The site on this Streptomyces anti-sigma factor antagonist poses a problem of mixed chemistry: its helices present leucines and valines beside amides and charged groups. A binder has to cover nonpolar surface while accommodating polar neighbours that are costly to strip of water.

Target: MDSFSEERSARRLRVCRVTAKGRTTVPVAGEVDYLTSPRLGDELEGAVASGVERVDVDLREVSFCDCSGLNVLLDACEHARAAGVSFGVSGPVAPVVERLFQVTGVEQVLPVRMAA

Starting nanobody: DVQLVESGGGLVQPGGSLRLSCAASGFTFRRRQMGWFRQAPGKEREFIGAIFLSGESTYYAISERGRFTISRDNSKNTLYLQMNSLRPEDTAVYYCAAAREISLEYYDENVYGYWGQGTLVTVSS

The two are predicted to dock like this:
Amino acid sequence: MDSFSEERSARRLRVCRVTAKGRTTVPVAGEVDYLTSPRLGDELEGAVASGVERVDVDLREVSFCDCSGLNVLLDACEHARAAGVSFGVSGPVAPVVERLFQVTGVEQVLPVRMAA
Amino acid sequence: DVQLVESGGGLVQPGGSLRLSCAASGFTFRRRQMGWFRQAPGKEREFIGAIFLSGESTYYAISERGRFTISRDNSKNTLYLQMNSLRPEDTAVYYCAAAREISLEYYDENVYGYWGQGTLVTVSS
Repeated sequence: MDSFSEERSARRLRVCRVTAKGRTTVPVAGEVDYLTSPRLGDELEGAVASGVERVDVDLREVSFCDCSGLNVLLDACEHARAAGVSFGVSGPVAPVVERLFQVTGVEQVLPVRMAA
Repeated sequence: DVQLVESGGGLVQPGGSLRLSCAASGFTFRRRQMGWFRQAPGKEREFIGAIFLSGESTYYAISERGRFTISRDNSKNTLYLQMNSLRPEDTAVYYCAAAREISLEYYDENVYGYWGQGTLVTVSS
């Protein structure tokens, strides 16, 4: 059952890293929730620890995000700050994700950059 | 290491006002969802209200709406509860609490992992 849960998590969330010129972009697609967010966390931690100057998380293809996903983003932001790495989130995001960001006030502490 | 210290409690007459403070240390205050709870003698601890990270989103127990105001000063790591029009039934120990992580179930005491020692408010003639 645990390995089956990991398989389902992988199918619902895709995360990769693209690094160029000291900057890593982390495109995220699918659903970020309690089951999938640990994998997102691992990828973000790896990006922050990789020695780049800047990490941007691209949430354009995220169809759902709950507080588990939000807490993972906040943890990565804190780790980046402690390591001297610039960290930000890029949009646009789905309305339900935007509402979560607004309700919690997370934009006060997590730099969010909307696409021009 | 984490500390939450309430102050400002005391004896007040019915109809009076008090402002409680909660000084926080040992964690990044501006990243924490915060709440106020109270416990009257012989009763279960009850939710008063919660405040999210920026201080712009606040939520209150329906019974306390309009009399109590929660605010925070992230530059001073301090949470506040302004209580007006106090009644004898407001007599309780008041606790500030910090959430383990952000949660939309802000009224549930199990969301909060860090608690102060409490400050006693007594409303009596």

All structures here are predicted, and all binding changes are computed from them rather than measured. Numbering is sequential along each chain, not by an antibody scheme.

Initially, the binder's CDR1 lies near target L74, D75 and V109, CDR2 meets target V103, T104 and Q108, and CDR3 covers a patch around target C67, L70 and N71.

## Variant 1: L104->Q

Predicted binding after L104->Q is worse than that of the starting design. In CDR3, L104 rests against target C67 and L100. The variant has no reliable pose, but an amide probably suits this nonpolar patch poorly.

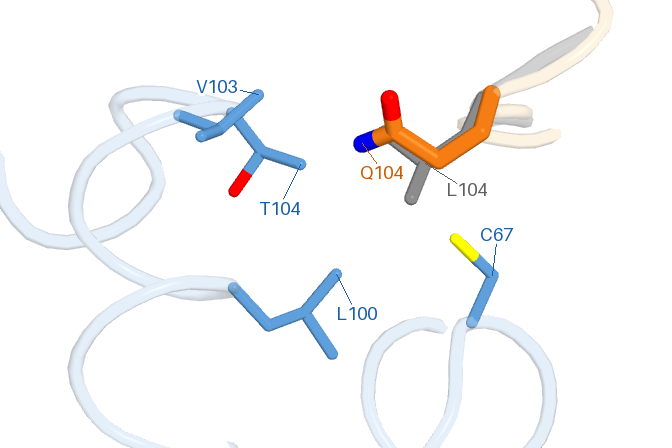
L104->Q on the earlier pose near target C67 and L100, with the old side chain gray, the new one orange and target residues blue. In every panel, a dashed line is a polar contact in that particular model; the text follows the consensus of the predictions, so the two can differ.

## Variant 2: R31->K and L104->D

Against the starting design, the R31->K, L104->D variant loses on predicted affinity. In CDR1, R31 forms a salt bridge with target D75 and a hydrogen bond to the target L74 backbone. The new contacts are uncertain. Aspartate beside target C67 and L100 may be costly, though neither mutation is isolated.

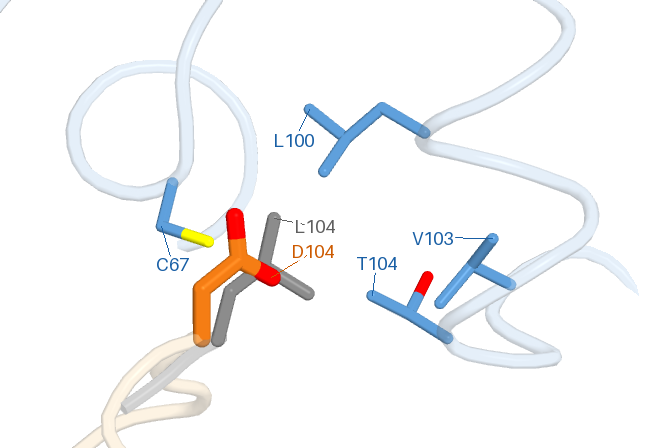
L104->D on the earlier pose, near target C67 and L100.

## Variant 3: S54->V and I102->L

The S54->V, I102->L form is predicted to grip the target more tightly. In CDR2, V54 keeps serine's contact with target Q108 and adds G105. In CDR3, L102 trades target T104 for C67, retaining L70, L74 and its backbone hydrogen bond to N71. Binder L53 also gains target V106. Better nonpolar fit is a plausible joint effect, and both mutations carry forward.

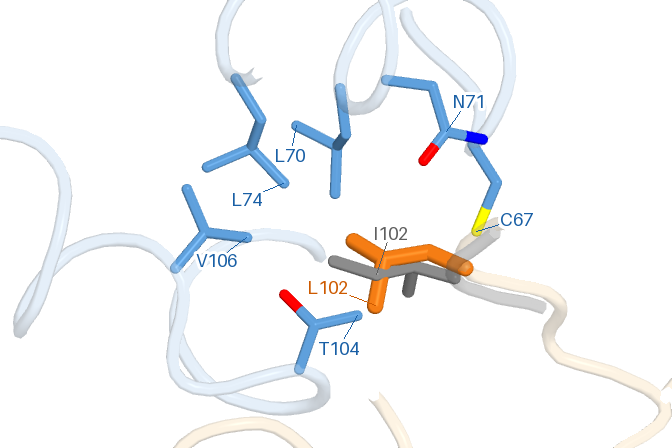
I102->L among target C67, L70, N71 and L74.

## Variant 4: L102->F

Modelled binding after L102->F is worse than that of the best design so far. Leucine fits against target C67, L70 and L74. The ring may be too bulky there, although no dependable pose confirms this.

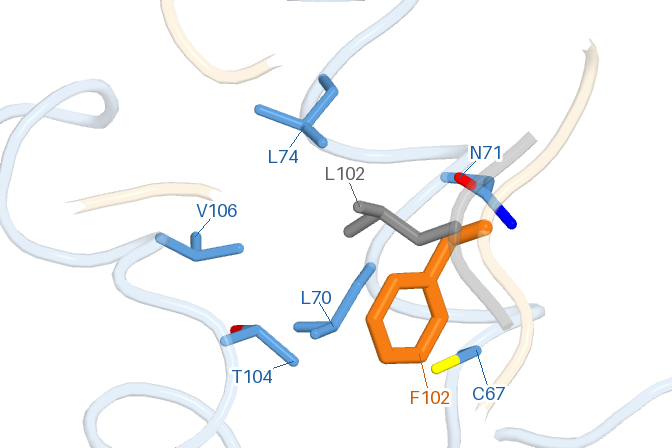
L102->F on the earlier pose, near target C67, L70 and L74.

## Variant 5: F52->H

Against the best design so far, the F52->H variant loses heavily on computed affinity. In CDR2, F52 lies against target T104. Histidine cannot be placed reliably, but the loss suggests that a smaller, polar ring is a poor substitute.

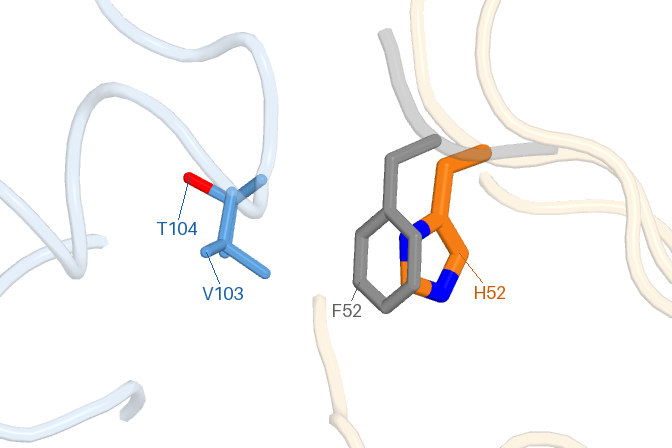
F52->H beside target V103 and T104.

## Variant 6: F52->Q

The F52->Q form is expected to grip far less tightly. Its pose is also uncertain. A flexible amide presumably cannot supply the broad nonpolar face that phenylalanine offers target T104.

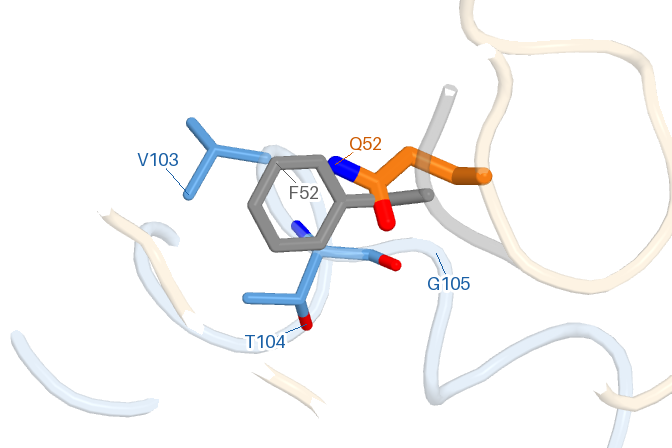
F52->Q beside target V103, T104 and G105.

## Variant 7: R31->L and L53->P

Predicted binding after R31->L and L53->P is worse than that of the best design so far. R31, now paired with target E78, gives up that salt bridge and its bond to target L74, while L31 contacts target E78 and V109. Binder T28 gains a hydrogen bond to target E78.

In CDR2, L53 touches target V106 and bonds backbone to backbone with T104, whereas proline only grazes this region. Proline's lack of a backbone NH could explain the lost bond, but this pair alone cannot assign blame.

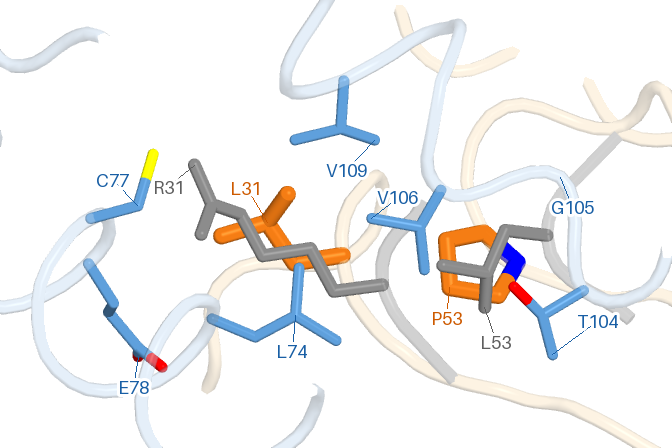
R31->L and L53->P near target E78, T104, V106 and V109.

## Variant 8: F52->H and L102->I

Against the best design so far, the F52->H, L102->I variant loses badly on modelled affinity. Without a trustworthy pose, the fate of the contacts with target T104 and the L70 patch is unknown. F52->H gives a large loss alone and may account for this one.

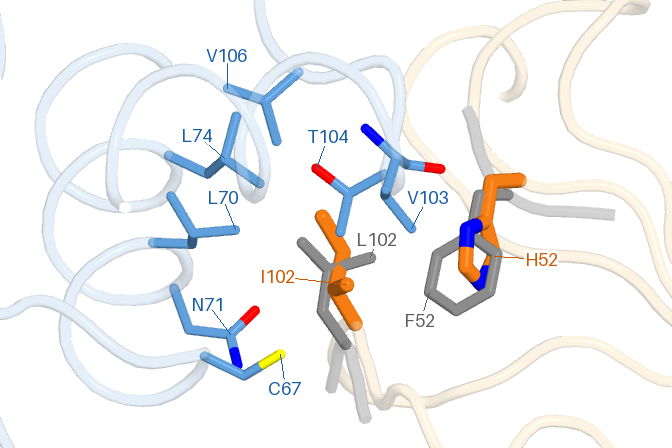
F52->H and L102->I near target L70, L74 and T104.

## Variant 9: R31->L

The R31->L form is predicted to grip more tightly, and the mutation is kept. Leucine exchanges arginine's polar bonds to target E78 and L74 for packing against V109. Binder T28 hydrogen-bonds to target E78, and binder L53 gains target L74 and G105, although binder L102 loses target C67.

An exposed salt bridge may be worth less here than nonpolar packing, since its charges must shed water. The result also points to proline as the liability in variant 7.

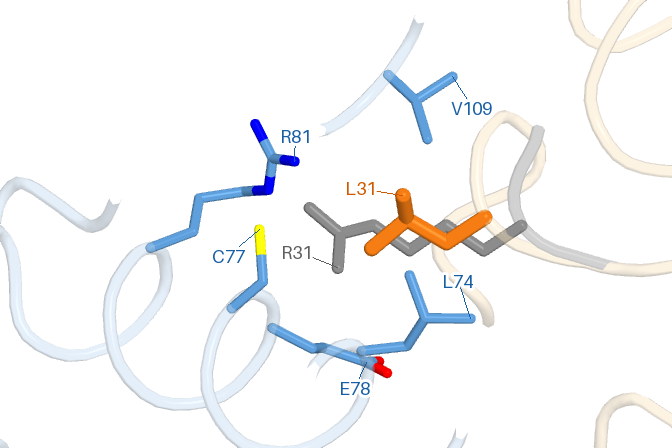
R31->L near target L74, E78 and V109.

## Variant 10: T28->Q

Computed binding after T28->Q is on par with that of the best design so far. This CDR1 position loses its hydrogen bond to target E78, and glutamine only brushes target E78 and R81. The bond apparently adds little. T28 stays.

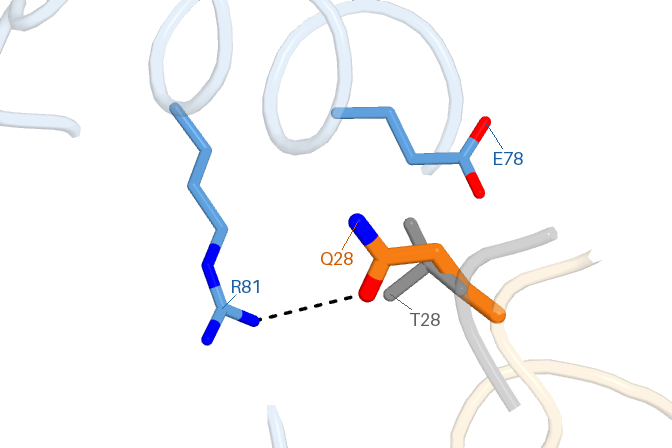
T28->Q beside target E78 and R81.

## Variant 11: F52->N and E56->L

Against the best design so far, the F52->N, E56->L variant loses heavily on predicted affinity. N52 still touches target T104, and L56 packs against target Q108, which E56 scarcely reaches. However, binder V54 loses target G105, and binder S57 loses its hydrogen bond to target V103. Removing the ring may unsettle CDR2, though the mutations are not separated.

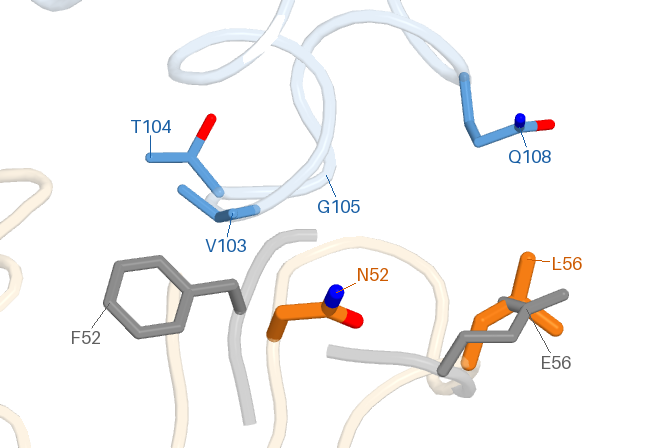
F52->N and E56->L near target T104 and Q108.

## Variant 12: F52->S and E56->T

The F52->S, E56->T form grips far less tightly in the model. T56 reaches target Q108, but S52 hardly meets target T104. Binder L53 and S57 lose their hydrogen bonds to the target backbone, again consistent with phenylalanine supporting the loop.

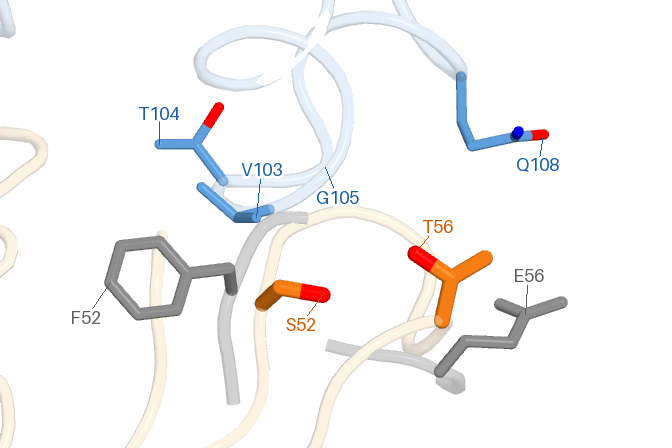
F52->S and E56->T near target V103, T104 and Q108.

## Variant 13: L102->I

Predicted binding after L102->I roughly matches that of the best design so far. Both isomers contact target L70 and L74 and keep the backbone bond to N71. L102 stays, but the tie hints that S54->V mattered in variant 3, albeit in a different background.

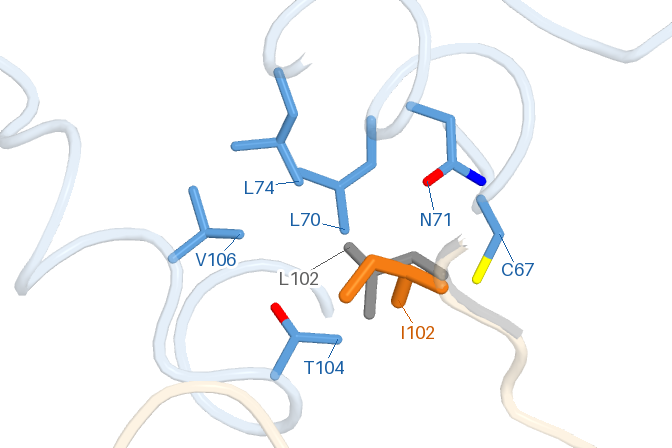
L102->I among target L70, N71 and L74.

## Variant 14: F52->T and L102->N

Against the best design so far, the F52->T, L102->N variant loses by a wide margin on computed affinity. Polar groups replace the hydrophobic side chains facing target T104, L70 and L74. No reliable pose emerges, and either mutation could contribute.

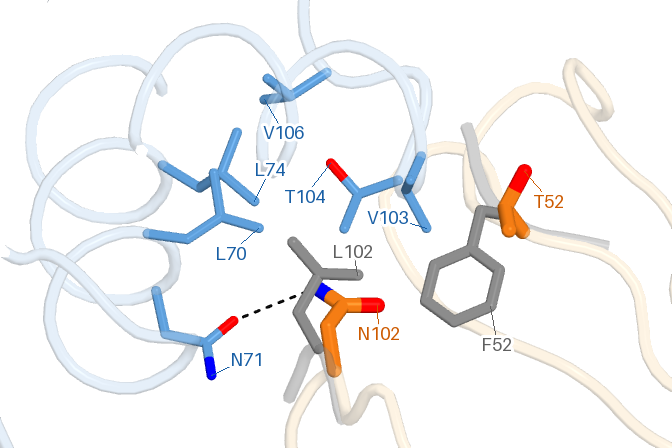
F52->T and L102->N near target L70, L74 and T104.

## Variant 15: E56->G

The E56->G form is expected to grip more tightly, and glycine carries forward. Glutamate only skims target Q108, while glycine sits lightly along target Q102 to G105. Binder S57 gains a backbone-to-backbone hydrogen bond with target V103, although binder V54 loses target G105 and Q108. Glycine's flexibility may let the backbones align.

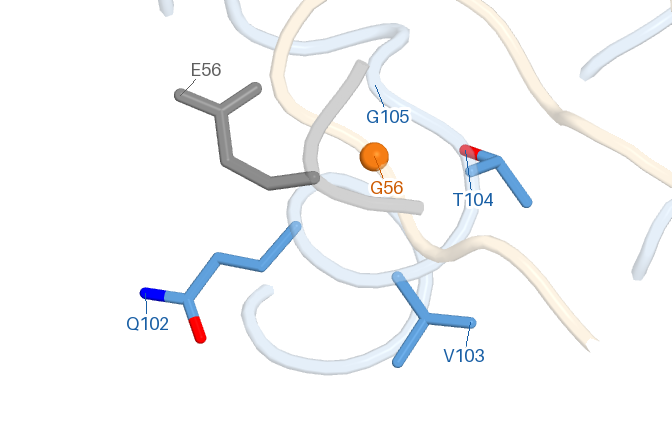
E56->G near target Q102 to G105, with the old binder laid onto the new pose.

## Variant 16: S57->K

Modelled binding after S57->K is better than that of the best design so far, and lysine is kept. The backbone bond to target V103 persists, and K57 adds packing against that valine, probably through the nonpolar stretch of its side chain.

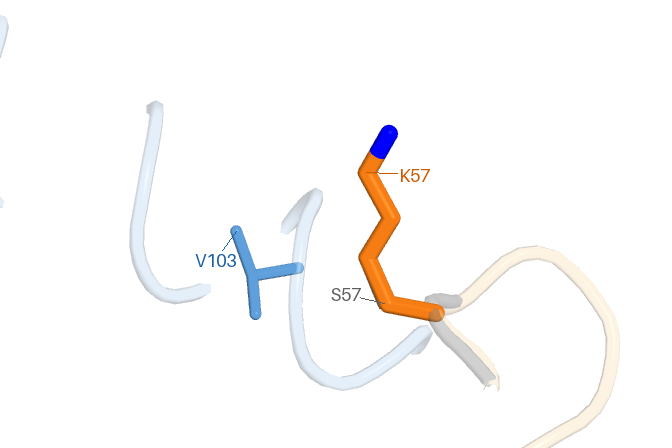
S57->K beside target V103.

## Variant 17: L31->R

Against the best design so far, the L31->R variant loses on predicted affinity. Arginine keeps contact with target V109 and restores the E78 salt bridge and L74 hydrogen bond, while binder L102 trades target L74 for T104. Binder R30 also no longer lies near the like charge of target R81. Even so, the polar gains seem not to repay the cost of desolvation and shifted packing. L31 stays.

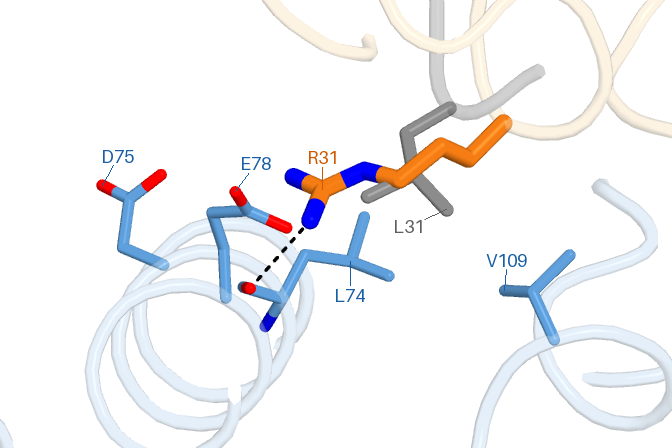
L31->R near target L74, E78 and V109.

## What the target wants

The best design overall carries R31->L, S54->V, E56->G, S57->K and I102->L. It has a confidently modelled interface and is predicted to bind far better than the start.

Final design: DVQLVESGGGLVQPGGSLRLSCAASGFTFRLRQMGWFRQAPGKEREFIGAIFLVGGKTYYAISERGRFTISRDNSKNTLYLQMNSLRPEDTAVYYCAAARELSLEYYDENVYGYWGQGTLVTVSS

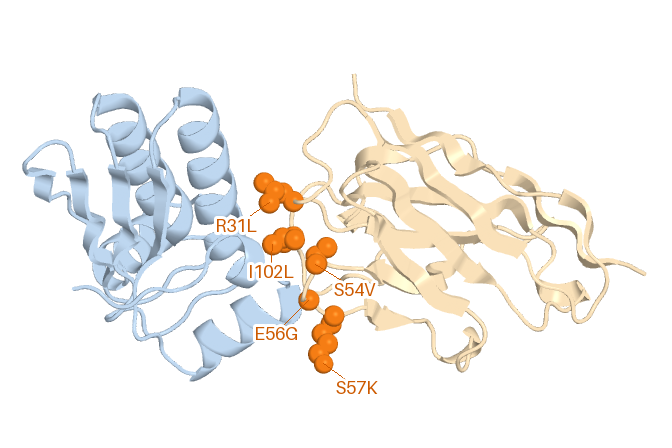
The final complex, with the target pale blue, the binder pale orange and side chains that differ from the start as orange spheres.

The predictions favor nonpolar packing combined with backbone hydrogen bonds. In CDR2, they favor phenylalanine at 52 against target T104, since every variant replacing it fares far worse. Binder L53 and K57 pair with the target backbone at T104 and V103 and add packing, apparently helped by glycine at 56.

In CDR3, they favor leucine or isoleucine at 102 against target L70 and L74, and leucine at 104 against target C67 and L100. In CDR1, leucine at 31 beside target V109 is preferred to a salt-bridging arginine. The binder changes to avoid, on these predictions, are polar residues at 52 or 104, phenylalanine at 102 and probably proline at 53.